# Side-Chain Swaps in a Minibinder for the Arginine Repressor

A proline, the second of a consecutive pair, presents its backbone in a surface loop of the bacterial arginine repressor. Nearby helices add both nonpolar and charged side chains to the site, against which variants of a 65-residue minibinder were compared. All structures here were modeled, so read every effect on binding as a prediction, not a measurement.

Target sequence: MSSVTARRAKAISLIKAGLIHSQSDLVKQLKKAGFAVTQATASRDLEEIGAVRGRSSSGESVYKISNSDDESISRTMPVPSDLIISVEASGNLAVVRTPPGGAQLLASSLDHSGISEIIGTIAGDDTVLVVSRKATGGAQLAKELLAYGGIKRSGRGSK

Starting binder: SYYLRVFKKKGFTLEIEVPPRASEAEATRAVREALARQGFGNVDPVVIRAMVRHVFWFIEELERQ

In silico complex, binder last:
Amino acid sequence: MSSVTARRAKAISLIKAGLIHSQSDLVKQLKKAGFAVTQATASRDLEEIGAVRGRSSSGESVYKISNSDDESISRTMPVPSDLIISVEASGNLAVVRTPPGGAQLLASSLDHSGISEIIGTIAGDDTVLVVSRKATGGAQLAKELLAYGGIKRSGRGSK
Amino acid sequence: SYYLRVFKKKGFTLEIEVPPRASEAEATRAVREALARQGFGNVDPVVIRAMVRHVFWFIEELERQ
């Protein structure tokens, strides 16, 4: 394991433990762990691992890992249903249209939504290609995505 | 303040500073300013509202840890 990789792994561990309140804290803790670091190095490490300042449960300012790809999030990311204008199926694809600028947010949300039928997404500005796990699964996926978009009209809700 | 790096998709990461207990209006302004600063133009207001909801969702998740 490279020293950069090992250092960043330690930084992640320290941040998840709630021990890092500033870049100076990170420098101190990494030095205690045996790494030769400067504040510039610590700053690049924080940027690379996606760390941000937040608040602990006690209200103190601490670094936290936000929007990390999988490990710091305890629940699935909500799908922004009002971004789904239309969905059309084609083979293993569901082609989703969004308002201008919405494709990246929608695609990111779908990637992290826990929808097992989705094996990946590609986003432009207003279009998302959603890839189904099954060769002919686009139609089913389109149906499910339209349900997310609130196309299912609330009836009277009487039953 | 929360300094957030959110909405990470290939080639799209938004860096946002949001005050603690930000109102919806304050978060909306922060999202718009971040989009402008990072060169993302022509973003529909519906998308901005969805981004604001995700910002609050991320803050909530951070506070749960």

Initially, the binder's second helix lay against target M77, L83 and P99, and its first strand met target Q104 and L105. Each mutant carried one or more swaps in the working design, meaning the best binder so far.

## 1. F40→R

F40→R gave higher predicted affinity and became the working design. In this binder loop, phenylalanine had lacked a stable partner, whereas arginine formed a salt bridge with target D125. Charge pairing plausibly helped, although the binder also shifted: its K10 gained a hydrogen bond to the target T121 backbone, and its K8 lost one to target S108.

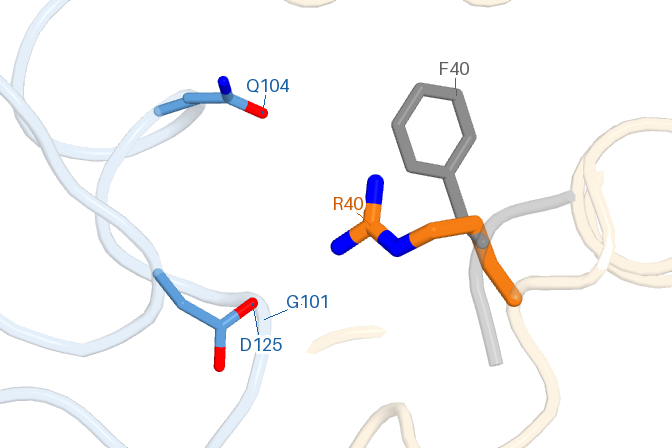
F40→R near target G101, Q104 and D125, with the old side chain gray, the new one orange and target residues blue. Only one of the repeated predictions is pictured each time, with dashes for its possible hydrogen bonds; the text goes by what most predictions agree on, which may be fewer bonds.

## 2. V47→N + F58→Y

Predicted affinity was far lower with V47→N + F58→Y, and the mutant was discarded. On the binder's second helix, V47 had nestled among target L83, P99, G101 and G102, while F58 had grazed target S66 and N67. The mutant could not be placed reliably. Burying a polar amide in valine's niche may have been costly, but the swaps were not separated.

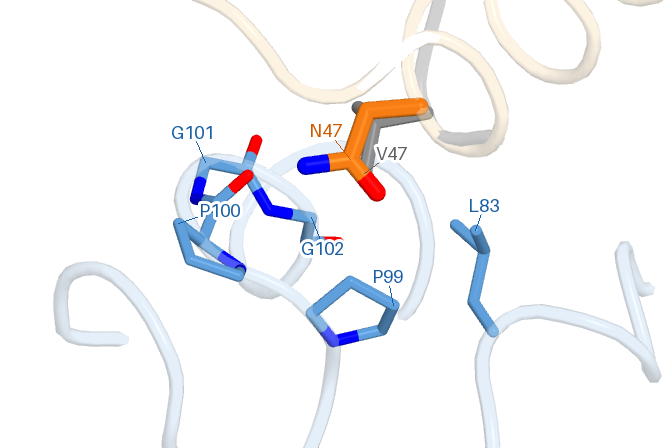
V47→N, overlaid on the earlier pose, among target L83, P99, G101 and G102.

## 3. D44→S

D44→S left predicted affinity about the same and was not kept. Serine in this binder loop lost aspartate's packing against target P99 and P100 but preserved the backbone-to-backbone hydrogen bond with P100. Such a bond uses no side-chain atoms, which may explain the tolerance.

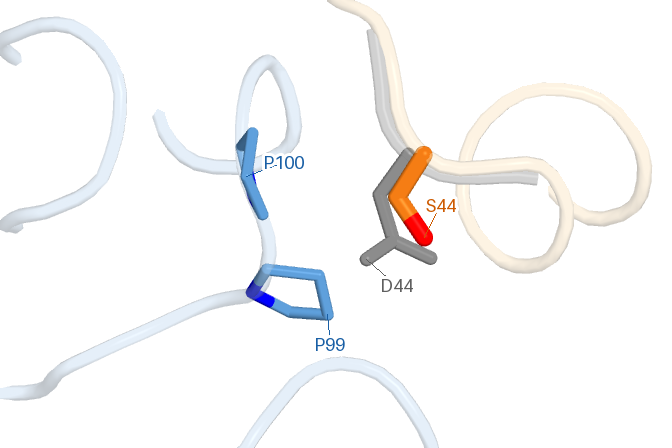
D44→S beside target P99 and P100.

## 4. S1→K + W57→H

With S1→K + W57→H, predicted affinity hardly moved, so the working design stood. Neither residue at the binder's N-terminus engaged the target steadily. In the second helix, tryptophan had covered target M77 and P78, while the smaller histidine reached only P78. The pose shifted, bringing binder F7 and K9 against target Q104, perhaps in compensation.

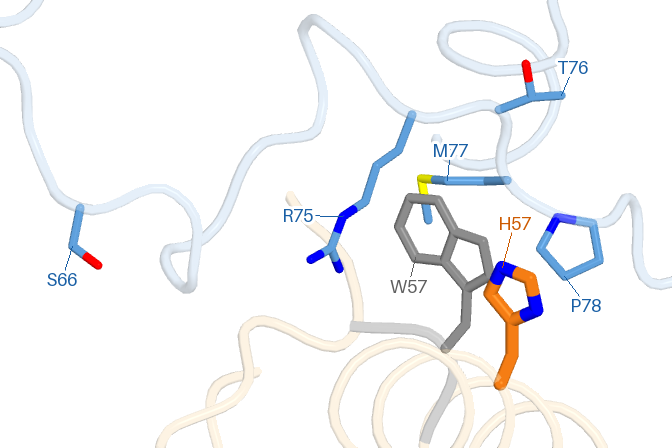
W57→H near target R75, M77 and P78.

## 5. K9→E

The charge reversal K9→E made little difference to predicted affinity and was set aside. In the working design, this first-strand lysine only brushed target D69, and glutamate found no lasting partner in a shifted pose. There was apparently little to lose in this background.

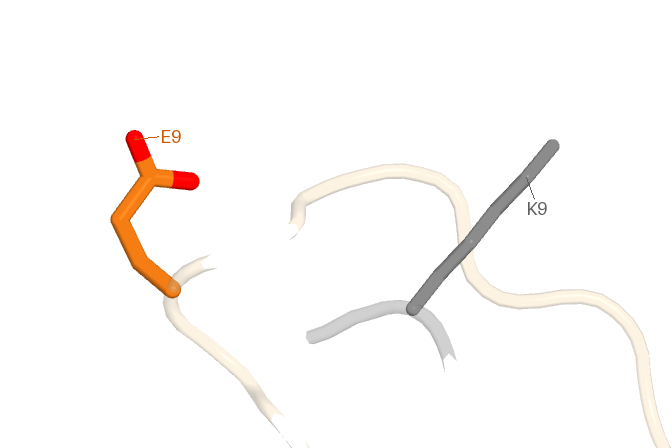
K9→E, with no target residue close enough to draw.

## 6. V47→Y

V47→Y resulted in far lower predicted affinity and was rejected. No dependable pose emerged, but the space between target L83, P99, G101 and G102 was probably too tight for an aromatic ring. Together with mutant 2, this suggested a niche suited to a side chain both compact and nonpolar.

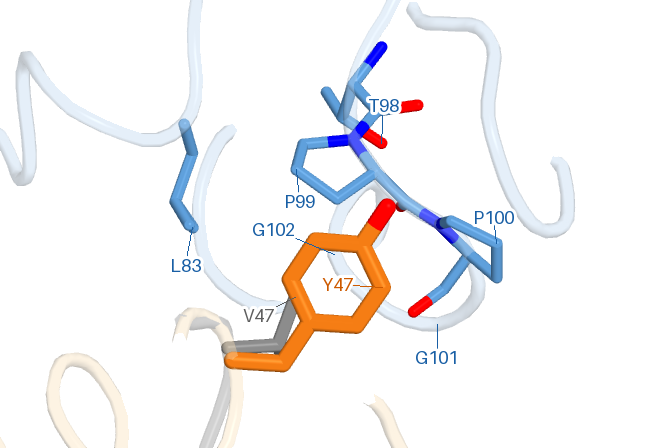
V47→Y, overlaid on the earlier pose, against target L83, P99, G101 and G102.

## 7. K9→Q + A50→H

The K9→Q + A50→H mutant had lower predicted affinity and was dropped. Glutamine on the binder's first strand met target S108 and H112. In the second helix, alanine had rested on target L83, whereas histidine also reached P80 and D82. The pose moved, and binder R53 lost its salt bridge to target D82. Crowding by histidine was a plausible cause, though neither swap was tested alone.

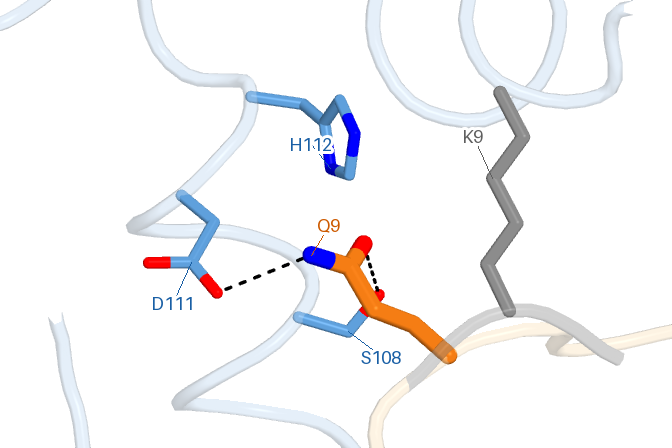
K9→Q near target S108, D111 and H112.

## 8. Y3→Q

Predicted affinity was essentially unchanged by Y3→Q, and tyrosine stayed. This first-strand position went from no regular contact to a glancing one with target R53. Binder H54 also slipped off target M77 without evident cost.

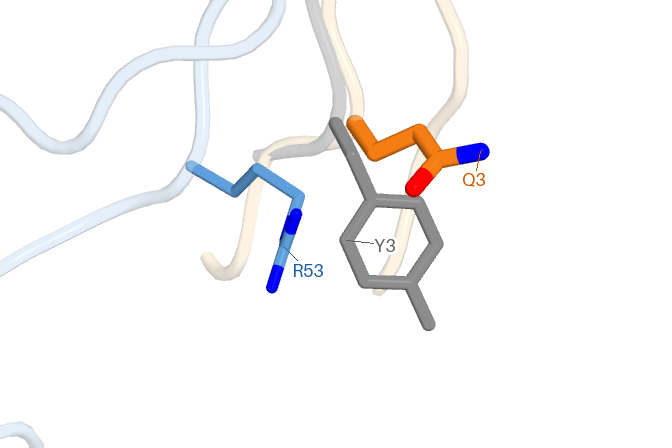
Y3→Q beside target R53.

## 9. F7→W + W57→I

F7→W + W57→I roughly matched the working design in predicted affinity and did not replace it. Despite a shift in pose, first-strand position 7 still leaned on target L105, and helical position 57 on target M77 and P78. Both patches seemed to accept hydrophobic groups of different shapes.

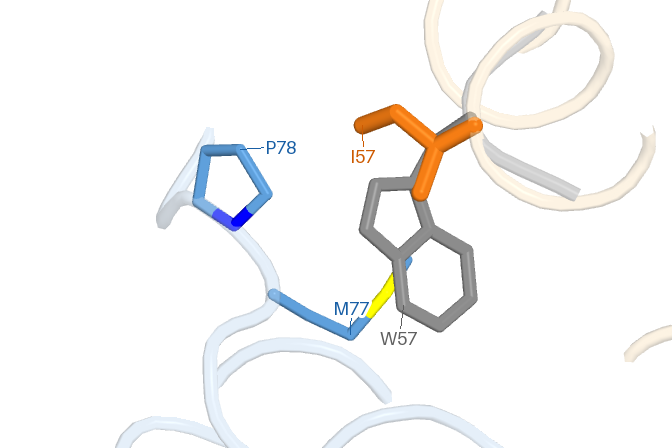
W57→I against target M77 and P78.

## 10. R5→V

After R5→V, predicted affinity stayed level, and the swap was not adopted. Neither side chain at this first-strand position held a steady target contact, consistent with a peripheral role. The binder moved enough to take its F7 off target L105.

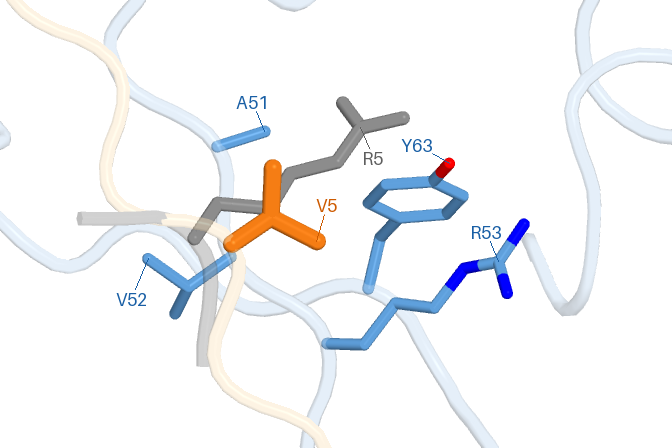
R5→V near target A51, V52, R53 and Y63.

## 11. R40→F + R53→Q

Combining R40→F + R53→Q made predicted affinity lower, so both arginines were retained. The binder's loop lost its salt bridge to target D125, its second helix lost the one to target D82, and neither replacement found a partner. Mutant 1 suggested that reverting position 40 explained at least part of the decline; the share due to position 53 remained unknown.

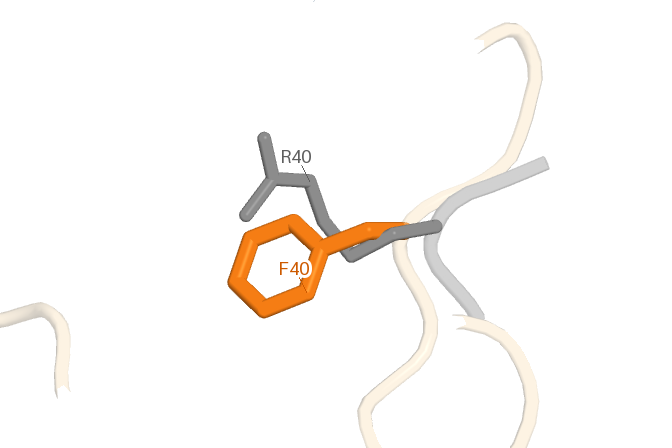
R40→F, with no target residue near enough to show.

## 12. Y3→R + G11→T

Lower predicted affinity followed Y3→R + G11→T, and neither swap was kept. Binder strand position 3 remained unengaged, and loop position 11 still skimmed target Q104, so these contacts did not explain the result. The pose shifted, and threonine may have strained a turn that suited glycine, but that swap was not isolated.

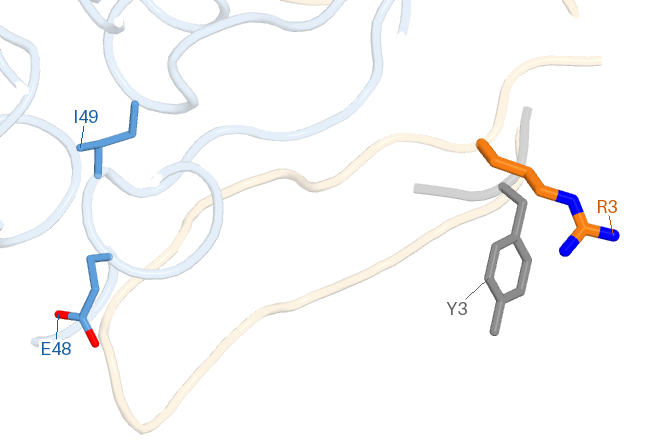
Y3→R near target E48 and I49.

## 13. H54→N

Predicted affinity was higher with H54→N, which entered the working design. Histidine in the second helix had pressed against target M77 and L105, whereas asparagine touched them only lightly. As the binder resettled, its F7 and K9 met target Q104 and its K8 backbone bonded to target S108, while its K10 released target T121. The benefit may therefore have come from repositioning the first strand.

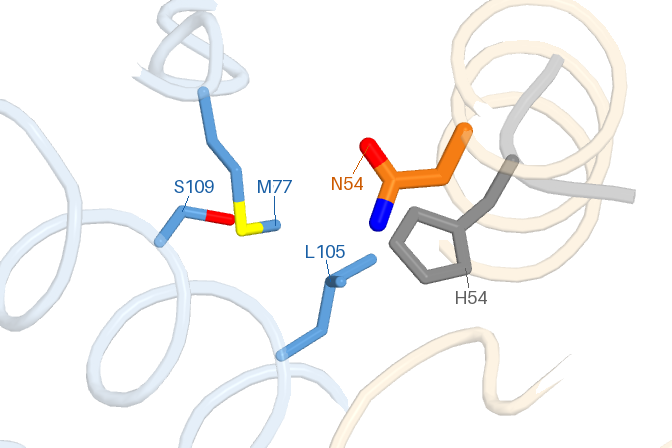
H54→N beside target M77, L105 and S109.

## 14. K10→G

K10→G pushed predicted affinity higher and was carried forward. This binder loop lysine no longer had a steady partner, and glycine merely grazed target Q104. However, Q104 gained hydrogen bonds from binder R40 and the K9 backbone, although binder K8 lost its bond to target S108. Glycine permits backbone angles unfavorable to other residues and may have let the turn fit more closely.

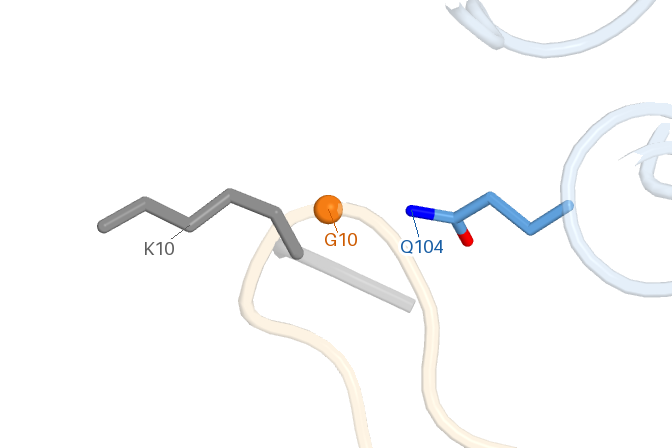
K10→G next to target Q104.

## 15. D44→S

In the updated working design, D44→S again had no appreciable effect on predicted affinity and was left out. Serine kept both the backbone hydrogen bond and contact with target P100. It lost target P99, which binder V46 picked up. The loop's negative charge appeared dispensable.

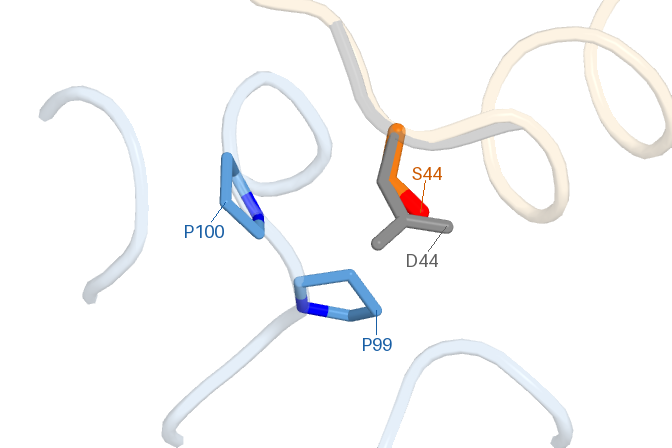
D44→S alongside target P99 and P100.

## 16. F7→L

The F7→L mutant showed similar predicted affinity, and phenylalanine remained. On the binder's first strand, the ring had spanned target Q104, L105 and S108, while leucine met only L105. That nonpolar contact seemed sufficient without an aromatic group.

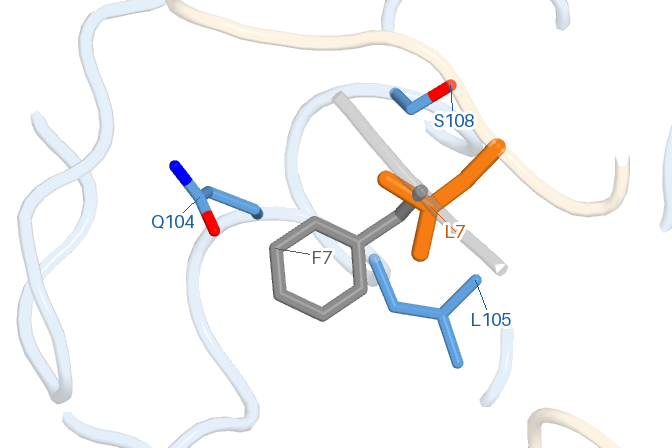
F7→L facing target Q104, L105 and S108.

## 17. D44→F

Predicted affinity held steady with D44→F, which was not retained. Like aspartate, phenylalanine lay against target P99 and P100 and kept the backbone hydrogen bond, even as the pose shifted. Acidic, small polar and aromatic residues had now fared alike, suggesting that this loop position worked mainly through its backbone.

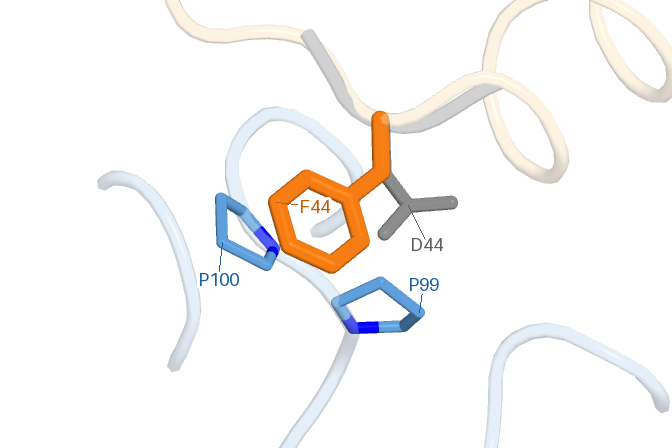
D44→F against target P99 and P100.

## 18. R5→T + N54→R

R5→T + N54→R yielded higher predicted affinity, and both swaps joined the working design. First-strand position 5 exchanged a hydrogen bond to the target E47 backbone for faint contact with target N67. In the second helix, arginine lay along target M77 and L105, which asparagine had scarcely reached, and hydrogen-bonded to target S109. Binder K8 also regained its bond to target S108.

Arginine's flexible nonpolar stem and polar tip may suit this mixed surface better than histidine's rigid ring or asparagine's short amide. The neutral result for R5→V pointed toward position 54 as the source of the gain, without proving it.

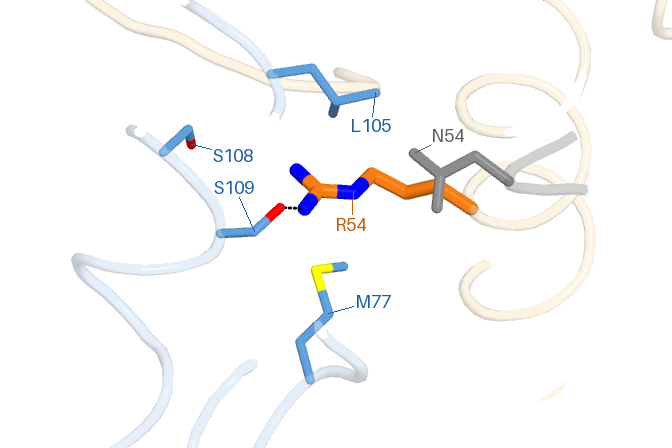
N54→R among target M77, L105, S108 and S109.

## 19. Y3→I + R64→W

Y3→I + R64→W brought no clear change in predicted affinity and was not adopted. First-strand position 3 traded light contact with target V52 and R53 for packing against target A40. At the end of the second helix, tryptophan removed a positive charge near target R75 but found no partner. The shifted binder formed salt bridges with target R44, E47 and E48, yet these added contacts gave no net advantage.

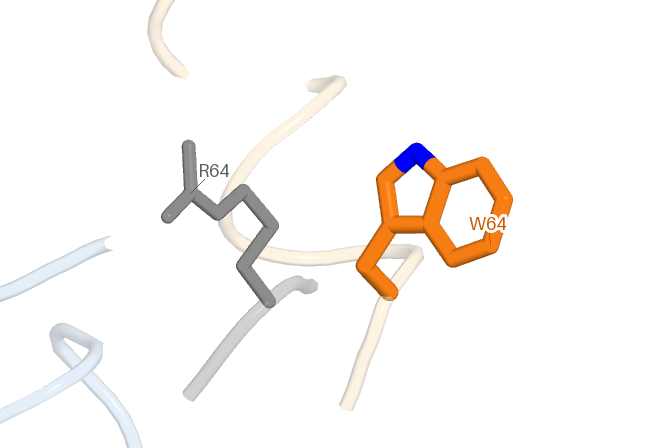
R64→W, with no target residue within drawing range.

## The final design

Mutant 18 was the best overall, with far higher predicted affinity than the start and a confidently modeled interface. It carried R5→T + K10→G + F40→R + H54→R, the last by way of asparagine.

Final binder: SYYLTVFKKGGFTLEIEVPPRASEAEATRAVREALARQGRGNVDPVVIRAMVRRVFWFIEELERQ

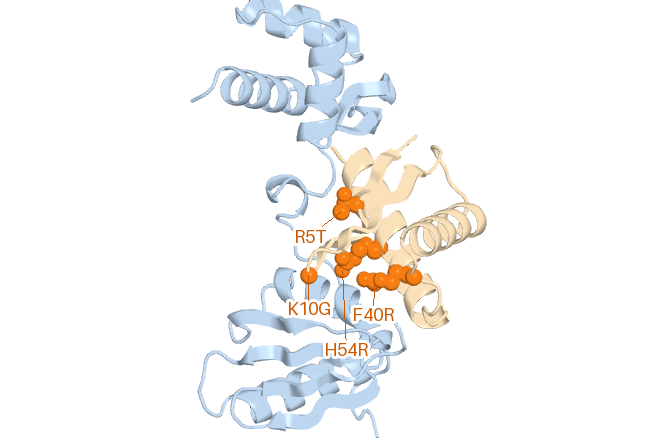
The final complex, with the target pale blue, the binder pale orange and side chains that differ from the start as orange spheres.

## What the target asked of a binder

The predictions favored a compact nonpolar residue at binder position 47, where valine fitted between target L83 and the proline loop, with a small alanine nearby at 50. They favored arginine at binder position 40, within reach of target D125 or Q104, and probably at 54, spanning target M77, L105 and S109. Binder R53 and E61 supplied complementary charges for target D82 and R75.

Glycine was preferred at binder position 10, beside strand backbone bonds to target Q104 and S108. Binder K9 paired with target D111 in the final model, though it had been replaceable in an earlier pose. Binder positions 7 and 57 accepted various hydrophobic groups, and 44 tolerated very different side chains.

The predictions argued most strongly against bulk, and probably polarity, at binder position 47. Paired swaps also cautioned, less certainly, against enlarging binder A50, replacing its G11 or removing the arginines that faced the target's aspartates.